Substitutions in a minibinder against a Patescibacteria response regulator

A phenylalanine, set in a loop between a proline and an asparagine, is the most distinctive residue of the site examined here. The target is a response regulator transcription factor from the Patescibacteria group, possibly one domain of the full protein, and the binder is an 80-residue minibinder. All structures and binding effects described here are predicted by computation, and none is measured.

Target sequence: MLEIMQLALIVEDDSLLAETLSLALSQKGLKISTAHCLQTALELIKEQEFDLAIVDRVLPDGDGLQLVEELTSSAYQTRILVLTTQSEIIEKNKGLKLGADDYLSKPFNHQELMLRVNNLLAKQKIYSPQVITYKNLTLFPEICKLIINDQHSNLRPKETQILACLIYHRGLVVTDKVLIDFVWGDEGKTPIHRSLAVYIRRLRMALGLESERLKTIRGVGYCLS

Starting binder sequence: SEEEARREAHRKLGIYIRILRRGIAAADANPKVSQSTKDQMKFLLGIFEHFYGNPGIRYDIEPVRRIMLRRLERAERQMQ

In silico complex, binder last:
């Protein structure tokens, strides 16, 4: 678990589903606020900034897309996951126009939910945090510095971003495509000159004795334990 | 101790998984139970199985029990 606490808002009128979503997210070390209607959610976002919002389209007092509009008007970058039904598929494109980051259609399973949540939180965290800690690893992304058991090393920018992504998804396999999109996606999707393996090798050299925790899953991606 | 509490929570979660699986089987067999209810029970089972298979994950066992019982109760009401 990363030491930086992220804030999440769940907007869902079914209290049992809201509790179930909170249970699923509890493994992420999030501070969770819940709203059961649109008006309450609008009040909460005025009082507090959230890193993640999970928003149901259908609420007793309106359309959850109104909250999406308010969140995207803010200078704070809240990552937004909209919950929809299949009958709301047409509305999916409207949500993207209003700045929602992703959609999840009901019904969904635990793995589908957590994959999308993990991707959204990873992007927010890399953009925002000044320091990332994981076991004996301390990473300062802004200055590309890695500390392992009081030993300091400097990383290259791309190695820093790769490590940050892997720490955020620890215990999960992060595919090559996810890593490339996460690290190079904001640069206009420029094809990577070197194989990802070259950057992973350099990162392993910087990890030293901890390099065995960075595992290659052949044909799929990488995992940091 | 914390380790003893974790072992007890893990044991209870195993029991809850078995209970929830039986509830899902009963709900699946009954056309009066809505598809939404069936889907949400299976979503919950996925969470339980993930926590059970990953003992390093920390969770509070009391919400786990409460959520399971409320899901089973919702399904039972629909069967009536």
């Amino acid at each position: 678990m990363l030491e930086i606490m992220q804030l999440a808002l769940i907007v869902e009128d079914d209290s049992l589903l809201a509790e179930t979503l909170s249970l699923a997210l509890s493994q992420k070390g999030l501070k969770i606020s819940t709203a059961h209607c649109l008006q309450t959610a609008l009040e909460l976002i005025k009082e507090q900034e959230f890193d993640l919002a999970i928003v149901d389209r259908v609420l007793p007092d309106g359309d959850g897309l109104q909250l999406v509009e308010e969140l995207t008007s803010s200078a704070y970058q809240t990552r937004i996951l909209v919950l929809t039904t299949q009958s709301e598929i047409i509305e999916k494109n409207k949500g993207l126009k209003l700045g929602a980051d992703d959609y999840l259609s009901k019904p969904f399973n635990h793995q589908e939910l957590m994959l999308r949540v993990n991707n959204l939180l990873a992007k927010q965290k890399i953009y925002s945090p000044q320091v990332i800690t994981y076991k004996n690893l301390t990473l300062f992304p802004e200055i590309c510095k890695l500390i392992i058991n009081d030993q300091h090393s400097n990383l290259r920018p791309k190695e820093t971003q790769i490590l940050a992504c892997l720490i955020y998804h620890r215990g999960l396999v992060v595919t090559d495509k996810v890593l490339i999109d996460f690290v190079w996606g904001d640069e206009g999707k420029t094809p990577i000159h070197r194989s990802l393996a070259v950057y992973i090798r350099r990162l392993r050299m910087a990890l030293g004795l901890e390099s065995e925790r960075l595992k290659t899953i052949r044909g799929v991606g990488y995992c940091l334990s | 101790s914390e380790e003893e509490a974790r072992r007890e929570a893990h044991r209870k979660l195993g029991i809850y998984i078995r209970i929830l699986r039986r509830g899902i089987a009963a709900a699946d067999a009954n056309p009066k139970v809505s598809q939404s209810t069936k889907d949400q029970m299976k979503f919950l089972l996925g969470i339980f199985e993930h926590f059970y298979g990953n003992p390093g994950i920390r969770y509070d066992i009391e919400p786990v029990r409460r959520i399971m019982l409320r899901r089973l109760e919702r399904a039972e009401r629909q069967m009536q």

On the target, Phe108 and its neighbours Pro107, Asn109 and His110 lie beside a helix running from Ser15 to Gln27, with Asp14 just before it. The binder meets this surface mainly with its second and third helices. Each mutant is made from, and compared with, the best design so far, called the template.

(1) Phe43Asn replaces a ring on binder helix 2 that rests against target Leu17, Thr20, Leu21, Phe108, Asn109, His110 and Leu113. Predicted affinity is far lower, and the template is kept. The mutant cannot be placed reliably on the target. A small polar amide probably fills this largely hydrophobic pocket poorly, and would shed water on entering it for little return.

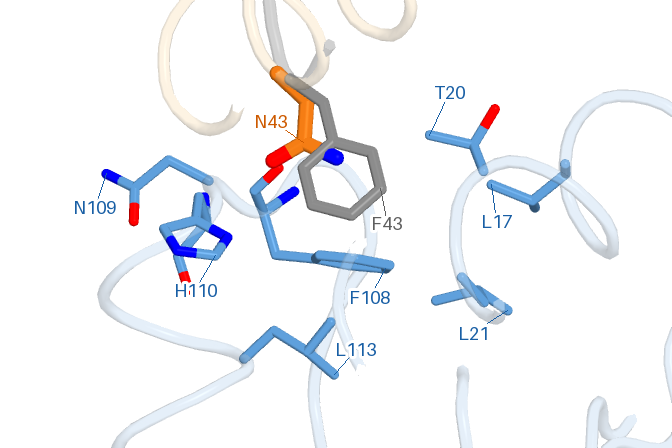
Binder Phe43Asn, laid onto the template's pose near target Leu17, Thr20, Phe108 and His110, with the old side chain gray, the new one orange and target residues blue. Throughout, dashed lines are the polar contacts of just the one model drawn; the text follows the consensus of the predictions, so the two can differ.

(2) Gly46Ala adds a methyl group on helix 2, where the glycine only grazes target His110. The mutant scores far below the template, and no dependable binding mode emerges. Alanine usually suits a helix better than glycine, so the likely problem is space: the backbone may approach the target too closely to admit a side chain.

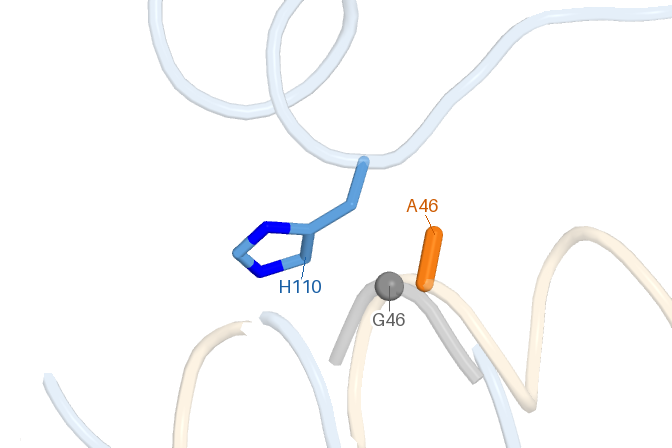
Binder Gly46Ala with target His110.

(3) Gln40Met, Phe43Met and Arg70Leu are made together. Gln40 brushes target Asp14 and Leu17, Phe43 occupies the pocket beside Phe108, and Arg70, on helix 3, lies against Leu16 and forms a salt bridge with Glu19. Predicted affinity is lower, so none is retained. Met40 settles against Leu17, but Met43 reaches only Thr20 and Phe108, and Leu70 keeps Leu16 without the salt bridge. A less well filled pocket and the missing charge pair could each contribute.

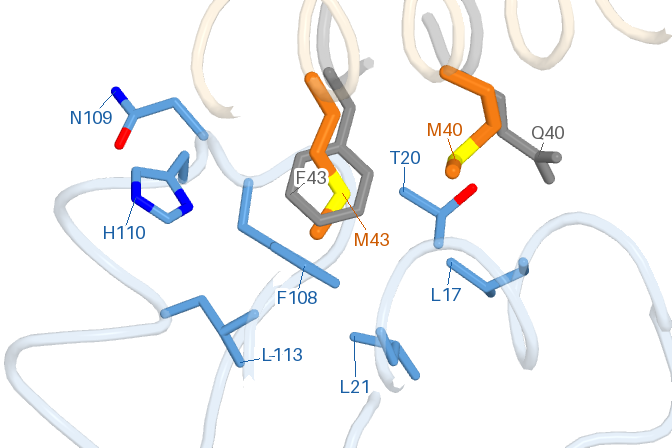
Binder Phe43Met and Gln40Met with target residues including Leu17, Thr20, Phe108 and His110.

(4) Phe51Asn alters a helix 2 residue that covers target Leu23 and Gln27. This mutant falls far below the template in predicted affinity, and its position on the target is uncertain. Asparagine could in principle hydrogen-bond to glutamine, but it is probably too short and polar to replace the ring's cover over Leu23.

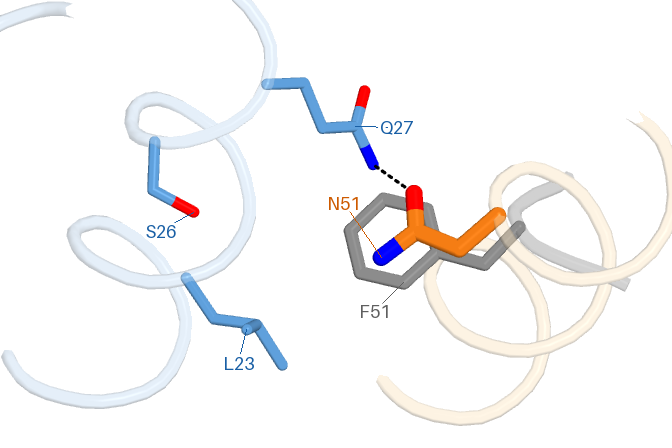
Binder Phe51Asn with target Leu23, Ser26 and Gln27.

(5) His50Tyr exchanges a helix 2 imidazole that hydrogen-bonds to target Gln27 and leans on His110. Predicted affinity is essentially unchanged, and histidine stays. The tyrosine lies against both residues but makes no hydrogen bond to Gln27. Packing by the larger ring may compensate for the lost bond.

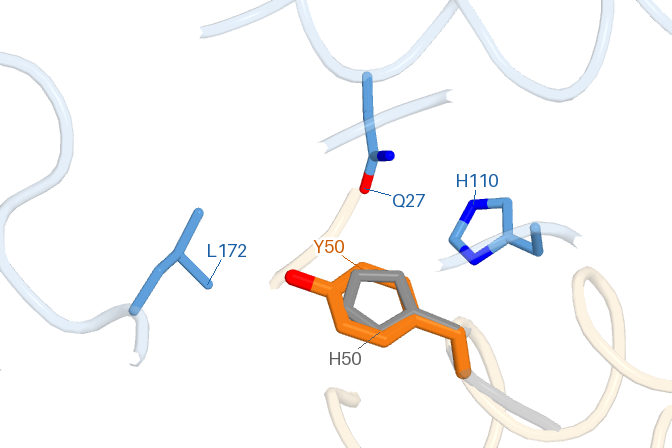
Binder His50Tyr with target Gln27, His110 and Leu172.

(6) Ile47Ala, Ile57Leu and Arg71Pro are combined. Ile47, on helix 2, contacts target Leu23, Ala24 and His110, while Ile57, in a loop, touches Gln27. Arg71, on helix 3, lies along Leu16 and hydrogen-bonds to its backbone and to Thr20. The combination scores far below the template and yields no trustworthy complex. Alanine may leave a cavity, and proline may distort helix 3 as well as removing hydrogen bonds, but the effects cannot be separated.

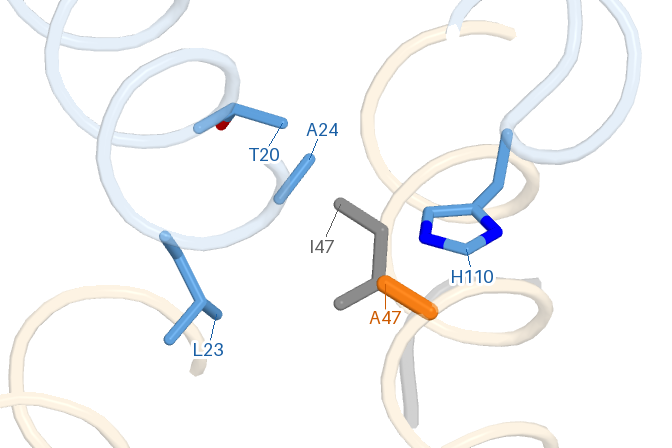
Binder Ile47Ala with target Thr20, Leu23, Ala24 and His110.

(7) Phe48Ile changes a helix 2 residue that has only a glancing contact with target Leu23. Predicted affinity is much lower, with no well-defined docking. So marginal a contact does not explain the result. The ring may instead support the packing of the binder's own helices, which a smaller, branched side chain could disturb.

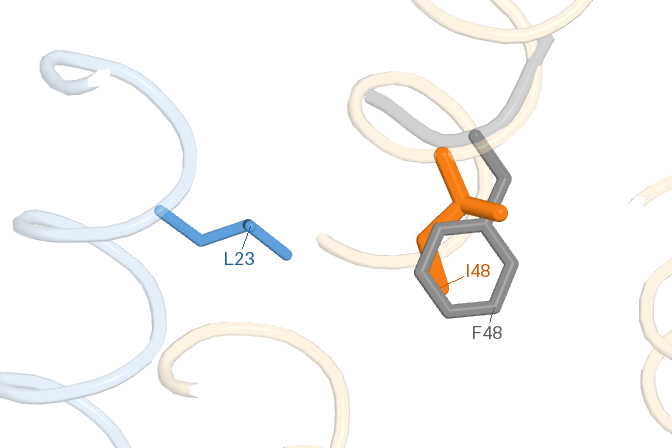
Binder Phe48Ile, laid onto the template's pose, with target Leu23.

(8) Ile47Tyr, made alone, puts a phenol in place of the aliphatic side chain that meets target Leu23, Ala24 and His110. It scores far below the template, and the modelled arrangement of the two chains is unreliable. The space between the target helix and His110 is plausibly too tight for a long, rigid ring with a polar tip.

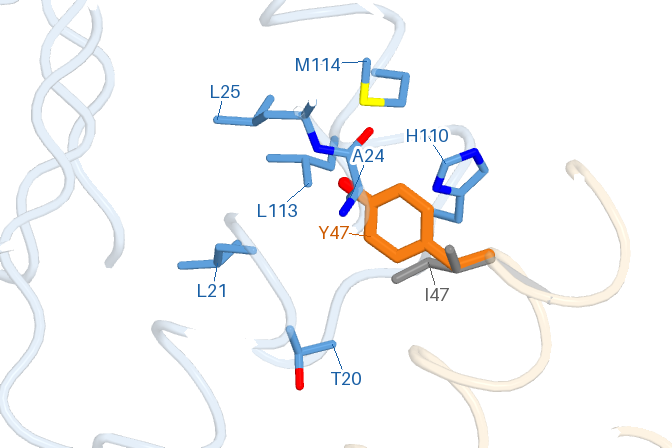
Binder Ile47Tyr, laid onto the template's pose, with target residues including Thr20, Leu21, Ala24 and His110.

(9) Phe48Trp enlarges the ring that skims target Leu23. The result is a far lower predicted affinity and no settled placement on the target. Since both isoleucine and tryptophan fare badly here, hydrophobicity alone seems insufficient. The particular shape of phenylalanine may be needed within the binder's fold.

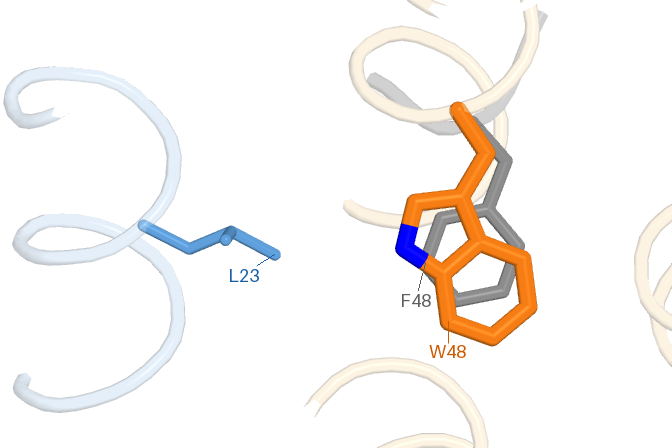
Binder Phe48Trp with target Leu23.

(10) Ile47Asp, Ile67Thr and Arg71Ala are introduced together. Ile47 meets target Leu23, Ala24 and His110, Ile67 on helix 3 lies over Glu19 and Leu23, and Arg71 engages Leu16 and Thr20. Predicted affinity is far lower than the template's, and no credible complex is obtained. Burying a carboxylate, thinning the cover over Leu23 and losing the arginine's hydrogen bonds are all plausible costs, with their shares unknown.

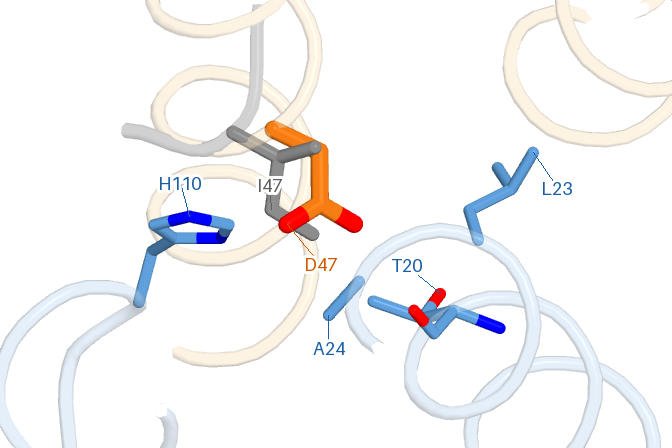
Binder Ile47Asp with target Thr20, Leu23, Ala24 and His110.

(11) Ile47Phe, Val64Ile and Arg70Ile make up this mutant. Ile47 and the helix 3 residue Val64 both touch target Leu23, while Arg70 contacts Leu16 and pairs with Glu19. The mutant scores far below the template, and its binding mode is unresolved. Crowding by a ring at position 47 would agree with the tyrosine result, although extra bulk at 64 and the loss of charge at 70 may also matter.

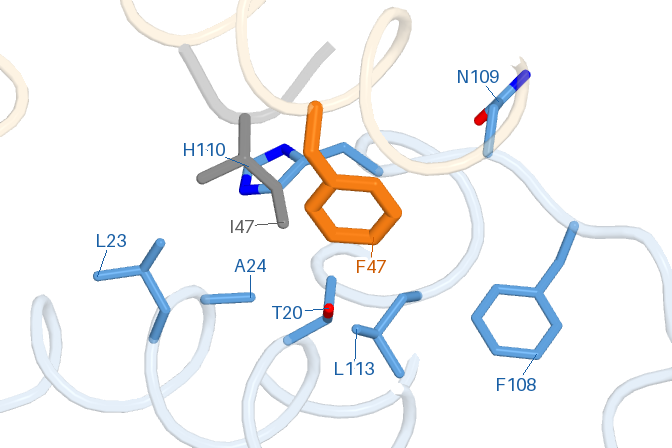
Binder Ile47Phe with target residues including Thr20, Leu23, Ala24 and His110.

(12) Arg70Tyr changes only the residue that rests on target Leu16 and forms the salt bridge to Glu19. Predicted affinity is lower, and arginine is retained. The tyrosine still lies against Leu16 but no longer engages Glu19. This suggests that the charge pair is useful, in keeping with the poorer mutants carrying leucine or isoleucine here.

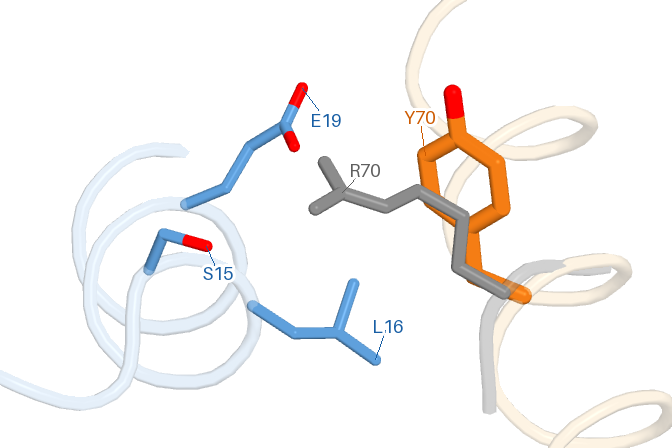
Binder Arg70Tyr with target Ser15, Leu16 and Glu19.

(13) Asp39Val replaces a helix 2 residue that sits against target Pro107. The mutant scores below the template and is set aside. Valine makes only faint contact with the proline, although binder Gln40 gains a hydrogen bond to target Asp14. The weaker packing may outweigh that bond, and valine's branched side chain is also poorly suited to a helix.

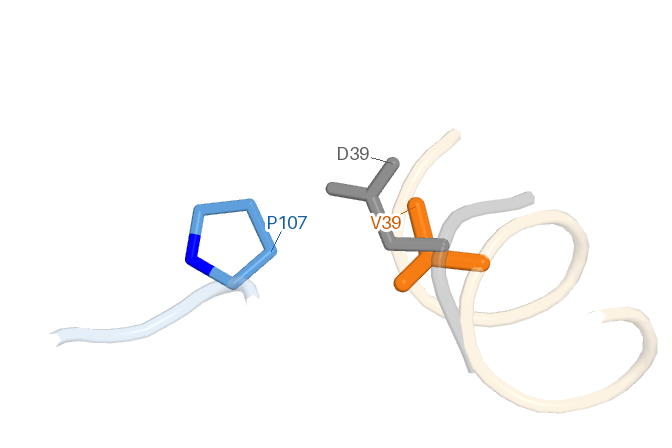
Binder Asp39Val with target Pro107.

(14) Arg74Leu substitutes a helix 3 residue that forms a salt bridge with target Asp14 and touches Leu16. Predicted affinity is far higher, and this mutant becomes the template. Leu74 has no persistent contact with the target, and binder Arg71 loses its hydrogen bond to Thr20, so the contacts do not account for the gain. One possibility is that leucine steadies helix 3 by easing repulsion among its many arginines, while an exposed salt bridge is worth little.

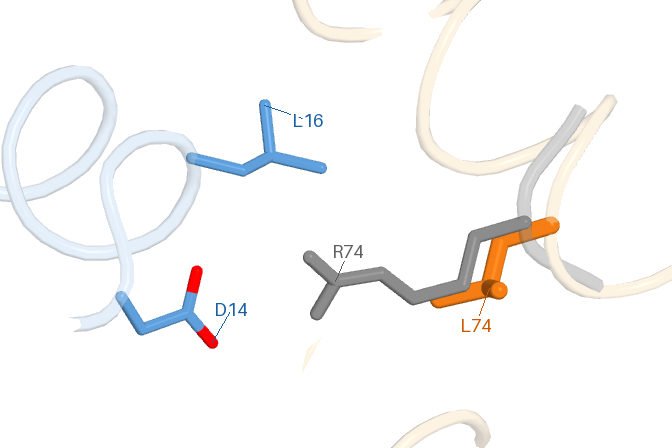
Binder Arg74Leu with target Asp14 and Leu16.

(15) Ser1Gly, Phe43Leu and Arg71His are added to the Leu74 template. Ser1, at the amino terminus, has no stable target contact, Phe43 fills the pocket beside target Phe108, and Arg71 now only rests on Leu16. The mutant scores above the template, and all three substitutions are carried forward. Leu43 keeps Thr20, Phe108, Asn109 and His110 but gives up Leu17, Leu21 and Leu113, while binder Gln40 now packs against Leu17. His71 holds Leu16 and restores a hydrogen bond to Thr20, and Gly1 remains free of the target. The restored bond and the repacking may both help, but no substitution can be credited alone.

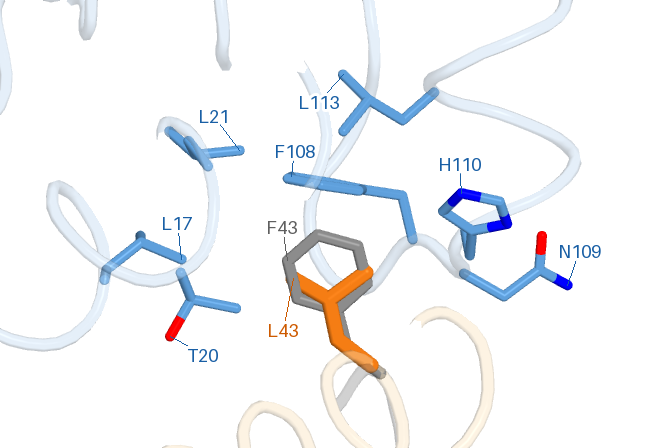
Binder Phe43Leu with target residues including Leu17, Thr20, Phe108 and His110.

(16) Glu3Ala and Ala5Arg, on helix 1, are combined with Tyr59Phe, in a loop. None of the original residues is in sustained contact with the target. The mutant scores about level with the template, which is kept. The new side chains also make no lasting contact, which probably explains why the altered charge and missing hydroxyl have little net effect.

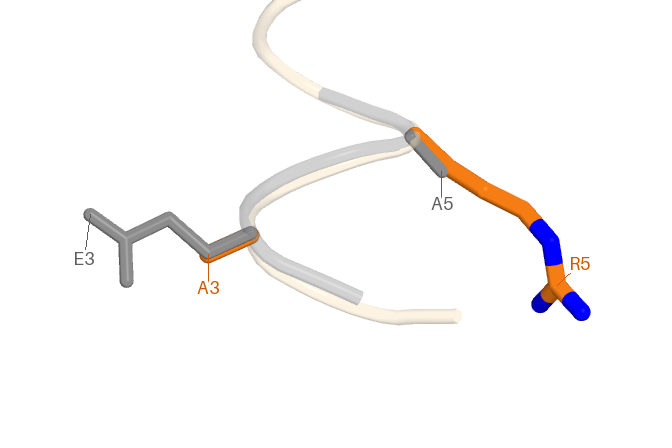
Binder Glu3Ala and Ala5Arg, with no target residue near enough to be drawn.

(17) Glu62Met removes a charge from a helix 3 position with no regular target partner. Predicted affinity stays about the same, and the substitution is not adopted. Methionine finds no partner either, and as both residues suit a helix, the fold is probably little affected.

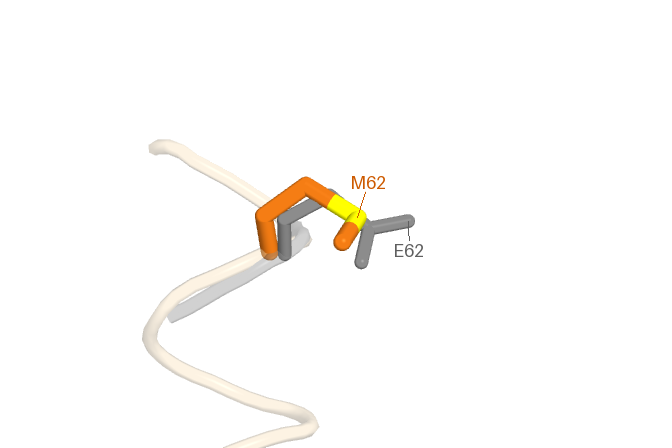
Binder Glu62Met, with no target residue near enough to be drawn.

The best design overall is mutant 15, which carries Ser1Gly, Phe43Leu, Arg71His and Arg74Leu. Its predicted affinity is far higher than that of the starting binder, and its interface is modelled with confidence.

Final binder sequence: GEEEARREAHRKLGIYIRILRRGIAAADANPKVSQSTKDQMKLLLGIFEHFYGNPGIRYDIEPVRRIMLRHLELAERQMQ

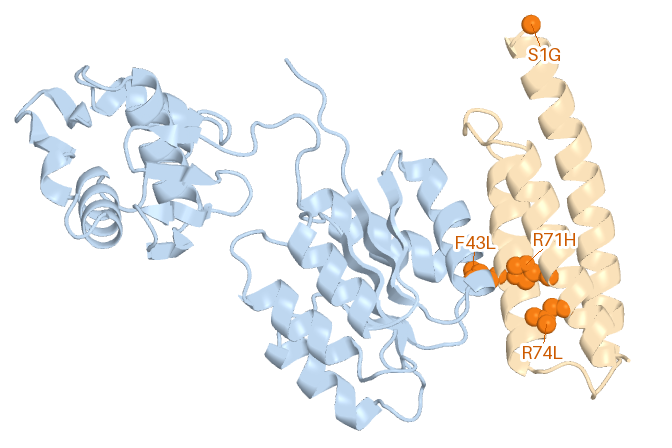
The final complex, with the target pale blue, the binder pale orange and side chains that differ from the start shown as orange spheres.

For this target, the predictions favor a closely fitted hydrophobic centre. Binder position 43 needs a nonpolar side chain against target Thr20, Phe108 and His110, with leucine or phenylalanine both accommodated. Ile47 suits the space by Leu23 and Ala24, and Phe51 covers Leu23 alongside Val64 and Ile67, although the latter two are never varied alone. Gly46 and Phe48 are best kept despite their slight target contacts, probably for close approach and internal packing respectively.

Around this centre, the predictions favor selected polar residues. Binder Arg70 pairs with target Glu19 and, in the final model, also hydrogen-bonds to Ser15. His71 bonds to Thr20, Gln40 bonds to Asp14, and Asp39 rests on Pro107. Position 50 accepts histidine or tyrosine beside Gln27 and His110, and position 74 does better with leucine than with an arginine paired to Asp14. The changes to avoid are small polar residues at 43 or 51, aromatic rings at 47, added bulk at 46, a differently shaped side chain at 48, valine at 39 and loss of the positive charge at 70.